# Substitutions in a minibinder against holo-[acyl-carrier-protein] synthase

Target, holo-[acyl-carrier-protein] synthase from a Marinimicrobia bacterium: MIVNEFFIGCDIEDISRFRNKIDGKSNKFLNKIFTKEEQAYCNSKSDPAIHYAGKFCAKEAVVKAIKSSDKNSSVTINQIEIRSSKSGEPVVNFKINIIGICKVSISHTIGHAISMALFFKG

Starting minibinder, 88 residues: GFIELDAEGLSPEEFKAAALDALEELEEQARRRLGRDLSPANVADVRAAIATGDSRRILRAFARLGRRFNYQVVGEDDDAPYIILVDQ

The two are predicted to dock like this:
């Protein structure tokens, strides 16, 4: 397969902002941004805030990469789902019809999460 | 980054204060991201809406400002005045 063109996006987030949302017991923010499966994954972890911040970064990085490829795209963060492969790698799932393939990587420190996305336009 | 605005459970005075805080945060973000202030006209539109105390008018003004400056507008709710602005 020959790749002709790709677009990048990245995002960084303060993990404490997500810890505050979880501790506040407000489900509105989480429900508007994350799918049920994403929430189940994050809530299963010993520190859910790290994983919420990581998935947020990944979703945002994907949106930025897609919009770099098409300035008129109306894609929003809630239309991107970050799932896990069998080996634990993040996998991008589009909730809307997007032609292309997107790959992400997620990393964090104790205080911040970061993600980079590569979007290969179809 | 994101800014959440939720009018549920707030008095009009409490929501106006939250909206003014959100506007200040948007202005700070614009300076960092764009290297300049938001235009006076766009800020005035939001301030005028805040002055009405009408939560739906305020949120619509924030949505207009957000879209103008390339924020995602997410979480709009027909049943309650609520939005999330997610920066690019």
């Amino acid at each position: 397969m020959i790749v002709n063109e790709f677009f990048i996006g990245c995002d960084i987030e303060d993990i404490s902002r997500f810890r505050n949302k979880i501790d506040g017991k407000s489900n509105k923010f989480l429900n508007k941004i994350f799918t049920k499966e994403e929430q189940a994954y994050c809530n299963s972890k010993s520190d859910p805030a790290i994983h919420y911040a990581g998935k947020f970064c990944a979703k945002e990085a994907v949106v930025k990469a897609i919009k770099s490829s098409d300035k008129n795209s109306s894609v929003t963060i809630n239309q991107i789902e970050i799932r896990s492969s069998k080996s634990g790698e993040p996998v991008v799932n589009f909730k809307i019809n997007i032609i292309g393939i997107c790959k992400v990587s997620i990393s964090h420190t104790i205080g911040h999460a970061i993600s980079m996305a590569l979007f290969f336009k179809g | 980054g994101f800014i959440e605005l939720d009018a549920e459970g707030l008095s009009p005075e409490e929501f106006k204060a939250a909206a003014l805080d959100a506007l200040e945060e948007l202005e700070e973000q614009a300076r960092r991201r764009l290297g300049r202030d938001l235009s006076p006209a766009n800020v005035a539109d939001v301030r005028a809406a805040i002055a009405t105390g009408d939560s739906r008018r305020i949120l619509r003004a924030f949505a207009r400002l957000g879209r103008r400056f390339n924020y995602q507008v997410v979480g709009e709710d027909d049943d309650a005045p609520y939005i999330i602005l997610v920066d690019q």

The target site was largely helical. It combined basic residues (Arg17, Lys21, Lys28, Lys32), hydrophobic ones (Phe18, Phe29, Ile33, Phe56, Ile77) and acidic ones (Asp11, Glu13, Glu60). The binder faced it mainly with three strands and the adjoining loops. All structures and binding effects described here were computed, not measured. Every substitution was made in the binder, and each mutant was compared with the working design, the best one up to that point.

## 1. E4T and V86D

E4T with V86D gave a large predicted loss. In the binder's first strand, Glu4 had formed a salt bridge with target Lys21, which threonine only grazed. In the third strand, Val86 had rested against target Phe56 and Ile77, whereas aspartate lost that packing and put a negative charge near target Glu60. Either change could have been responsible, and neither was kept.

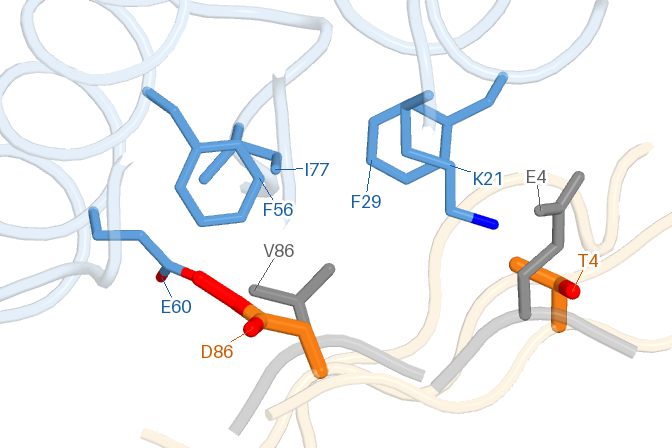
V86D and E4T with target Lys21, Phe29, Phe56, Glu60 and Ile77, showing old side chains in gray, new ones in orange and target residues in blue. In every panel, a dashed line is a polar contact in that particular model; the discussion ignores those that don't recur across predictions.

## 2. E28D and I83V

The pair E28D and I83V was predicted to be tolerated, with no clear benefit. Binder positions 28, in the first helix, and 83, in the third strand, made no lasting target contact before or after shortening. The working design was unchanged.

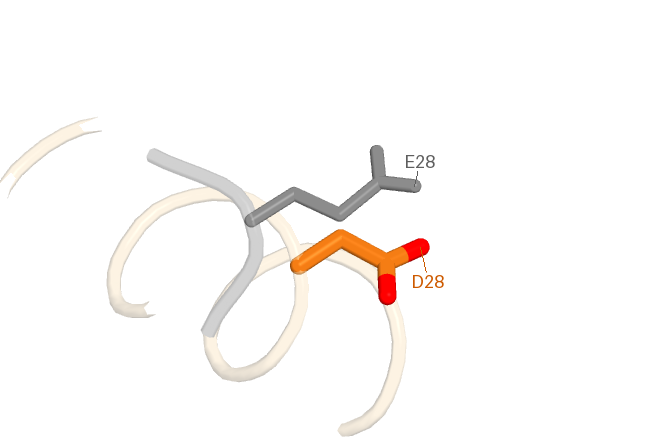
E28D, with no target residue near enough to draw.

## 3. L20E

L20E left the modelled interaction about as strong as before. Neither leucine nor glutamate at this position in the binder's first helix engaged the target, which may explain why the new charge mattered little. It was not retained.

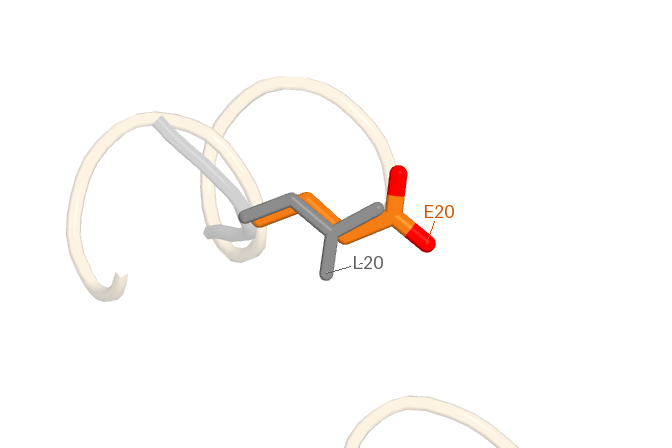
L20E, with no target residue within drawing range.

## 4. E8D and E27Q

E8D with E27Q was expected to have little effect on affinity. The shorter acid at binder loop position 8 preserved the salt bridge to target Lys28, while helical position 27 stayed out of contact. Neither substitution was adopted.

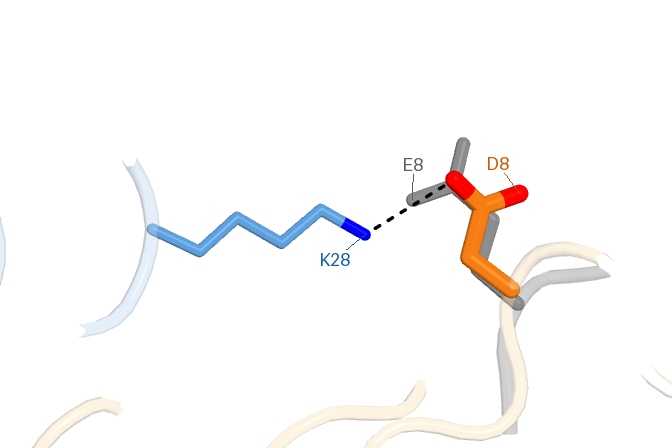
E8D beside target Lys28.

## 5. E25D and L59V

With E25D and L59V, the modelled interaction got stronger. Glu25, in the binder's first helix, had only brushed target Arg17, but aspartate formed a salt bridge with it. Position 59, in the third helix, contacted the target in neither form. Target Lys32 also gained packing from binder Ile84 and lost its salt bridge to binder Asp77. The new Arg17 pairing was the likeliest cause, although the substitutions were not tested separately. This mutant became the working design.

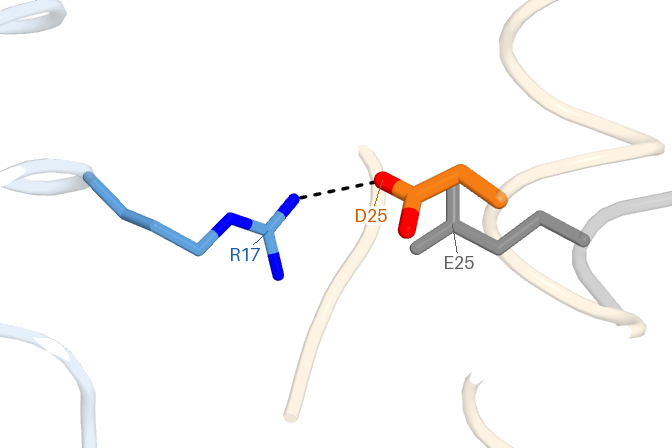
E25D beside target Arg17.

## 6. F2V and Q72A

The mutant carrying F2V and Q72A was expected to be a much weaker binder. Phe2, in the binder's first strand, had nestled among target Arg17, Phe18, Lys21, Phe29 and Phe56. Valine kept the backbone hydrogen bond to Arg17 but packed only against Phe29 and Phe56. In the second strand, alanine lost Gln72's packing against target Thr76 and its hydrogen bonds to target Glu60 and the Ile77 backbone. Both truncations plausibly contributed, and both were discarded.

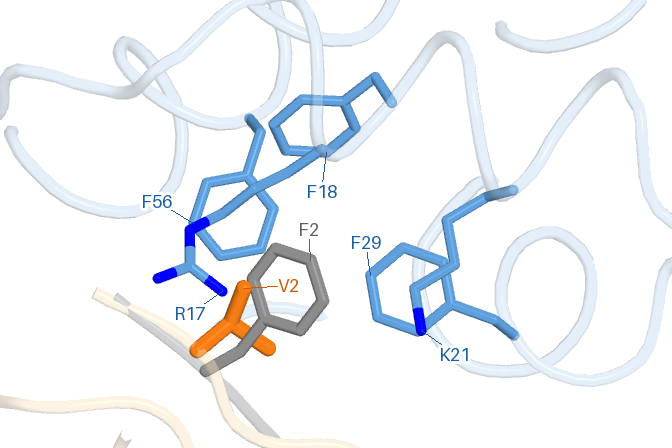
F2V with target Arg17, Phe18, Lys21, Phe29 and Phe56.

## 7. F2L

F2L alone was expected to reduce affinity sharply. Leucine still reached target Arg17, Phe29 and Phe56, but lost Phe18, Lys21 and the backbone hydrogen bond to Arg17. The backbone bond from binder Gly1 to target Glu13 and the salt bridge from binder Asp25 to Arg17 also disappeared. The broad aromatic ring apparently filled this pocket and positioned its neighbours in a way a smaller aliphatic group could not, so Phe2 stayed.

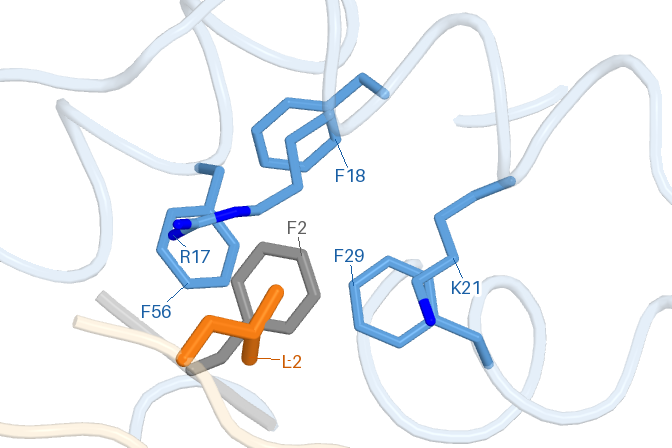
F2L with target Arg17, Phe18, Lys21, Phe29 and Phe56.

## 8. I84F

I84F was predicted to be severely damaging. At this third-strand position, phenylalanine touched the same target residues as isoleucine: Phe29, Lys32 and Ile33. However, binder Gln72 lost its hydrogen bond to target Glu60, and binder Val86 lost contact with target Phe56. The bulkier ring may have nudged the sheet out of place, and it was not kept.

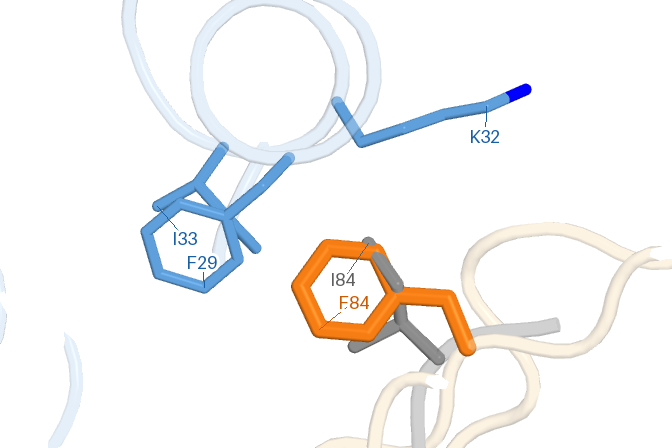
I84F with target Phe29, Lys32 and Ile33.

## 9. F2L and I84Y

Combining F2L with I84Y produced a large predicted loss. Both binder positions had packed against target Phe29 and its surroundings, but the mutant could not be placed reliably on the target, so its contacts could not be read. Since F2L was already costly alone, tyrosine's share remained unknown. The pair was dropped.

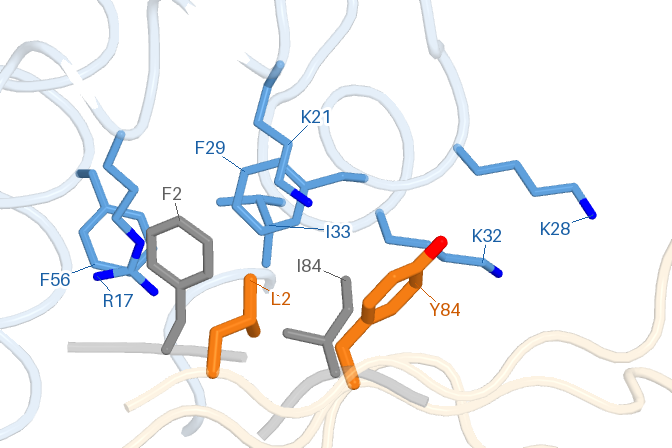
F2L and I84Y with target Arg17, Lys21, Lys28, Phe29, Lys32, Ile33 and Phe56.

## 10. E4D and E8D

The modelled interaction got weaker with E4D and E8D. Both aspartates kept their salt bridges, to target Lys21 and Lys28 respectively. Binder Asp4 still touched target Phe29 but no longer packed against Lys21, and binder Ile84 lost contact with target Lys32. The earlier tolerance of E8D pointed to position 4 as the likelier cause. Neither was carried forward.

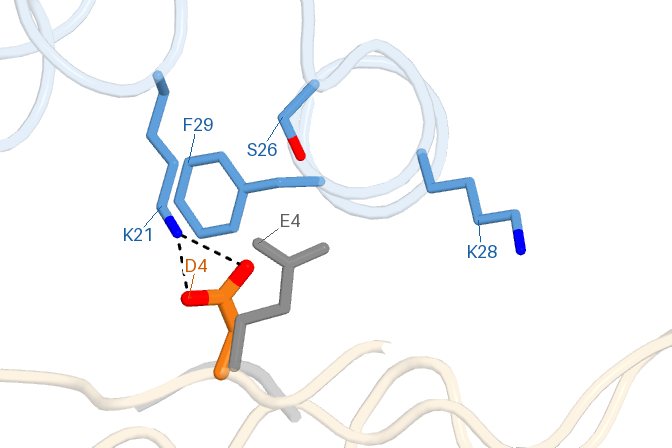
E4D with target Lys21, Ser26, Lys28 and Phe29.

## 11. F2L and G75E

F2L together with G75E was expected to make a far weaker binder. Binder Leu2 packed only against target Arg17 and Phe29, and the nearby bonds to target Glu13 and Arg17 were again lost. In a binder loop, Gly75 had skimmed target Lys32, yet glutamate found no stable partner. F2L could have accounted for the result by itself, and the mutant was set aside.

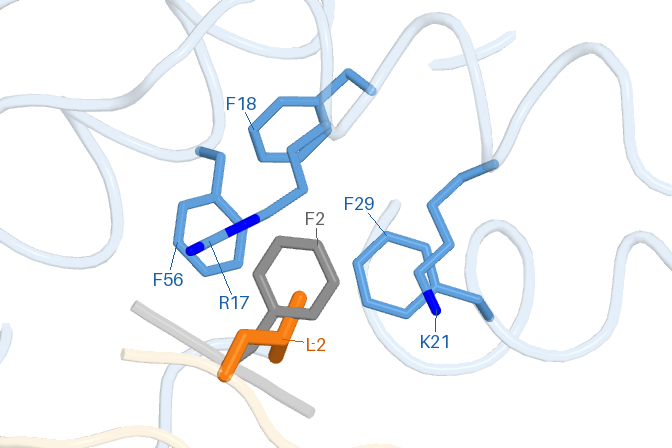
F2L with target Arg17, Phe18, Lys21, Phe29 and Phe56.

## 12. V74T and V86L

V74T with V86L was expected to reduce affinity. Val74, in the binder's second strand, had lightly touched target Lys32, Ile33, Ile77 and Asn78, and the more polar threonine lost these contacts. Binder Leu86 still packed against target Phe56 and Ile77, but the hydrogen bond to target Glu60 passed from binder Gln72 to Gln88. Added polarity at 74 or added bulk at 86 may have been unfavorable, and both valines remained.

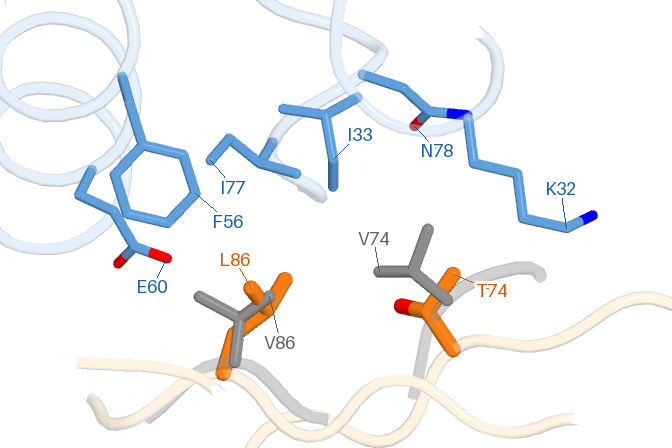
V86L and V74T with target Lys32, Ile33, Phe56, Glu60, Ile77 and Asn78.

## 13. E4D

On its own, E4D gave a predicted loss. Like glutamate, aspartate formed the salt bridge with target Lys21 and packed against Lys21 and Phe29, so its own contacts did not explain the result. Contacts shifted elsewhere, with binder Ile84 leaving target Ile33, hinting that the shorter side chain altered how the sheet sat. Glu4 was retained.

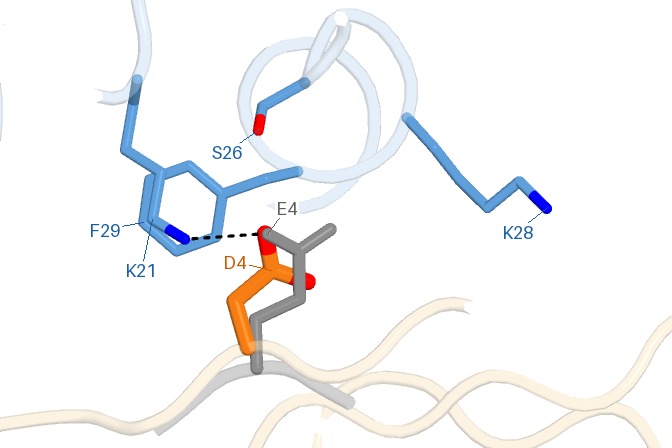
E4D with target Lys21, Ser26, Lys28 and Phe29.

## 14. E28D and V74I

E28D with V74I was expected to enhance affinity. Where binder Val74 had made only glancing contacts, isoleucine packed against target Ile33, Thr76 and Ile77, and binder Val86 gained contact with target Glu60. Binder position 28 still had no target partner, and E28D had been neutral alongside I83V. The extra methylene at 74 therefore probably helped by filling hydrophobic space. Both substitutions entered the working design.

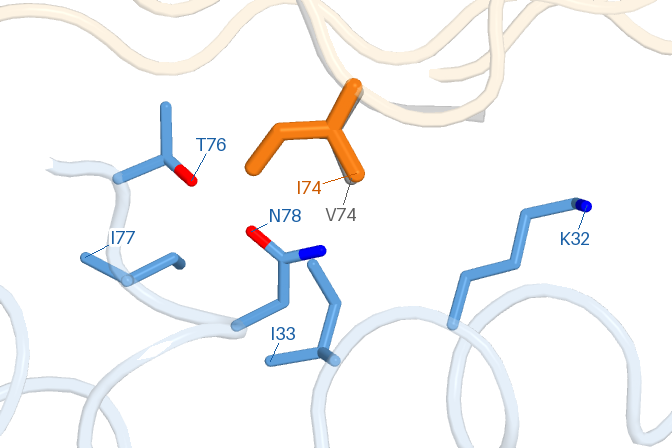
V74I with target Lys32, Ile33, Thr76, Ile77 and Asn78.

## 15. E8D

E8D by itself was predicted to be neutral. Either acid formed the salt bridge with target Lys28, perhaps because the binder loop and the flexible lysine could absorb the difference in length. The working design kept Glu8.

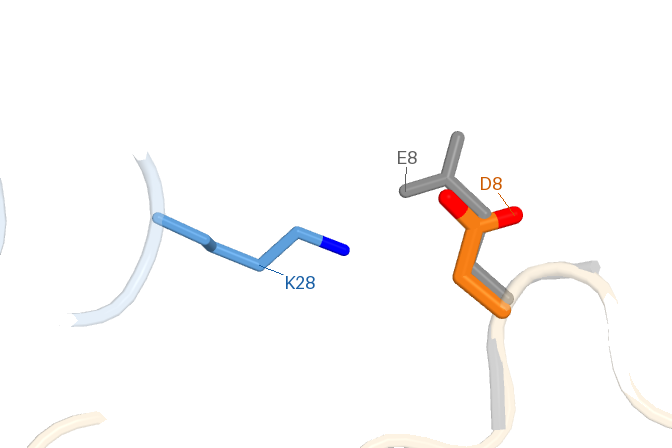
E8D beside target Lys28.

## 16. E4D and I84L

The modelled interaction became much weaker with E4D and I84L. Binder Asp4 kept its contacts with target Lys21 and Phe29, and Leu84 still met target Phe29, Lys32 and Ile33. Farther away, binder Arg33 lost the salt bridges it had been making with target Asp11 and Glu13, and a hydrogen bond to the target Ile12 backbone. The decline exceeded that for E4D alone in the previous working design, suggesting that leucine's different branching added to the cost. Neither substitution was kept.

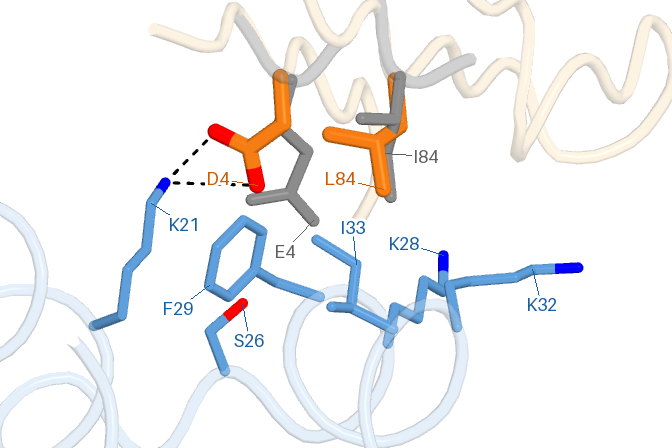
I84L and E4D with target Lys21, Ser26, Lys28, Phe29, Lys32 and Ile33.

## 17. Q72N

Q72N was predicted to be damaging. Asparagine still lay against target Thr76 but lost glutamine's hydrogen bonds to target Glu60 and the Ile77 backbone, and binder Ile74 lost contact with Ile77. The shorter amide probably could not reach those partners, so Gln72 stayed.

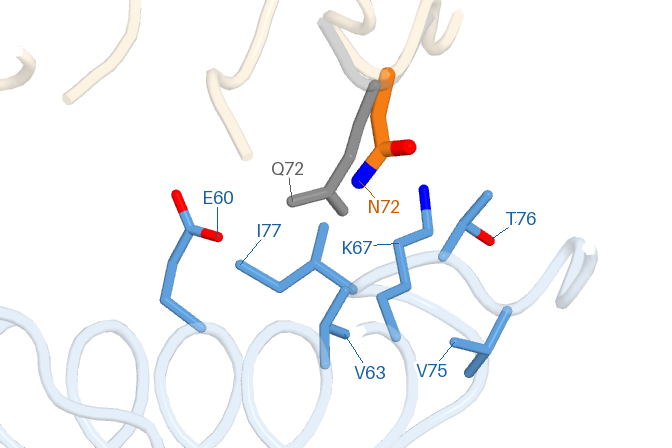
Q72N with target Glu60, Val63, Lys67, Val75, Thr76 and Ile77.

## 18. F69E

F69E was predicted to be advantageous. Neither phenylalanine nor glutamate at this position in the binder's third helix held a contact with the target, so the contacts offered no explanation. The substitution was carried forward.

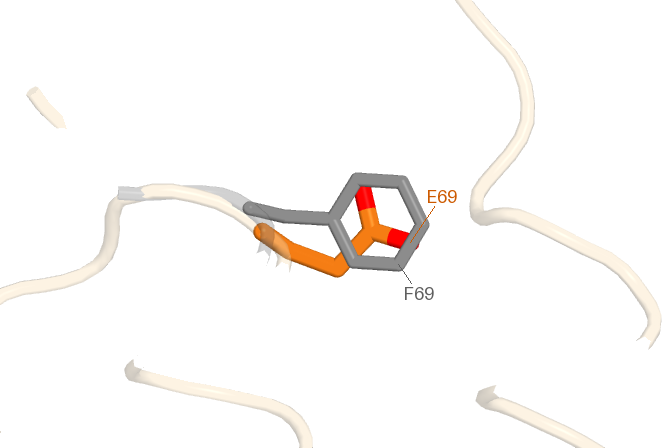
F69E, with no target residue close enough to show.

## The resulting design

The best design carried E25D, E28D, L59V, F69E and V74I. It had a confidently modelled interface and was expected to be a much stronger binder than the starting design.

Final sequence: GFIELDAEGLSPEEFKAAALDALEDLEDQARRRLGRDLSPANVADVRAAIATGDSRRIVRAFARLGRRENYQVIGEDDDAPYIILVDQ

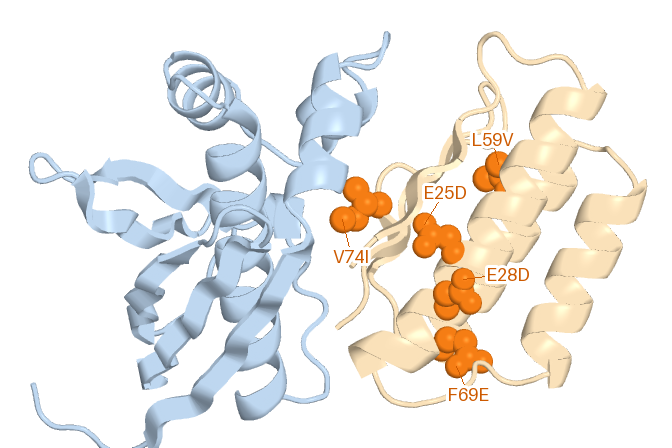
The whole final complex, with the target in pale blue, the binder in pale orange and side chains that differ from the start as orange spheres.

## What the predictions favor

The predictions favored closely fitted hydrophobic side chains on the binder's strands. Phenylalanine was preferred at position 2, in the pocket lined by target Phe18, Phe29 and Phe56. Isoleucine suited position 84, against target Phe29 and Ile33, and probably position 74, against target Ile33 and Ile77. Valine at 86, beside target Phe56, was not improved upon.

Around this core, the models favored binder acids facing the target's basic residues: Glu4 at Lys21, Asp6 and either acid at position 8 at Lys28, and probably Asp25 at Arg17. Binder Gln72 appeared to need its full length to link target Glu60 with the Ile77 backbone. Binder Arg33 paired with target Asp11 and Glu13, although it was never varied.

The predictions argued against a smaller aliphatic residue at binder position 2, an aromatic ring at 84, and shorter side chains at 4 or 72. Leucine at 84 or 86, threonine at 74 and an acid at 86, near target Glu60, also looked unfavorable, but were seen only alongside other substitutions.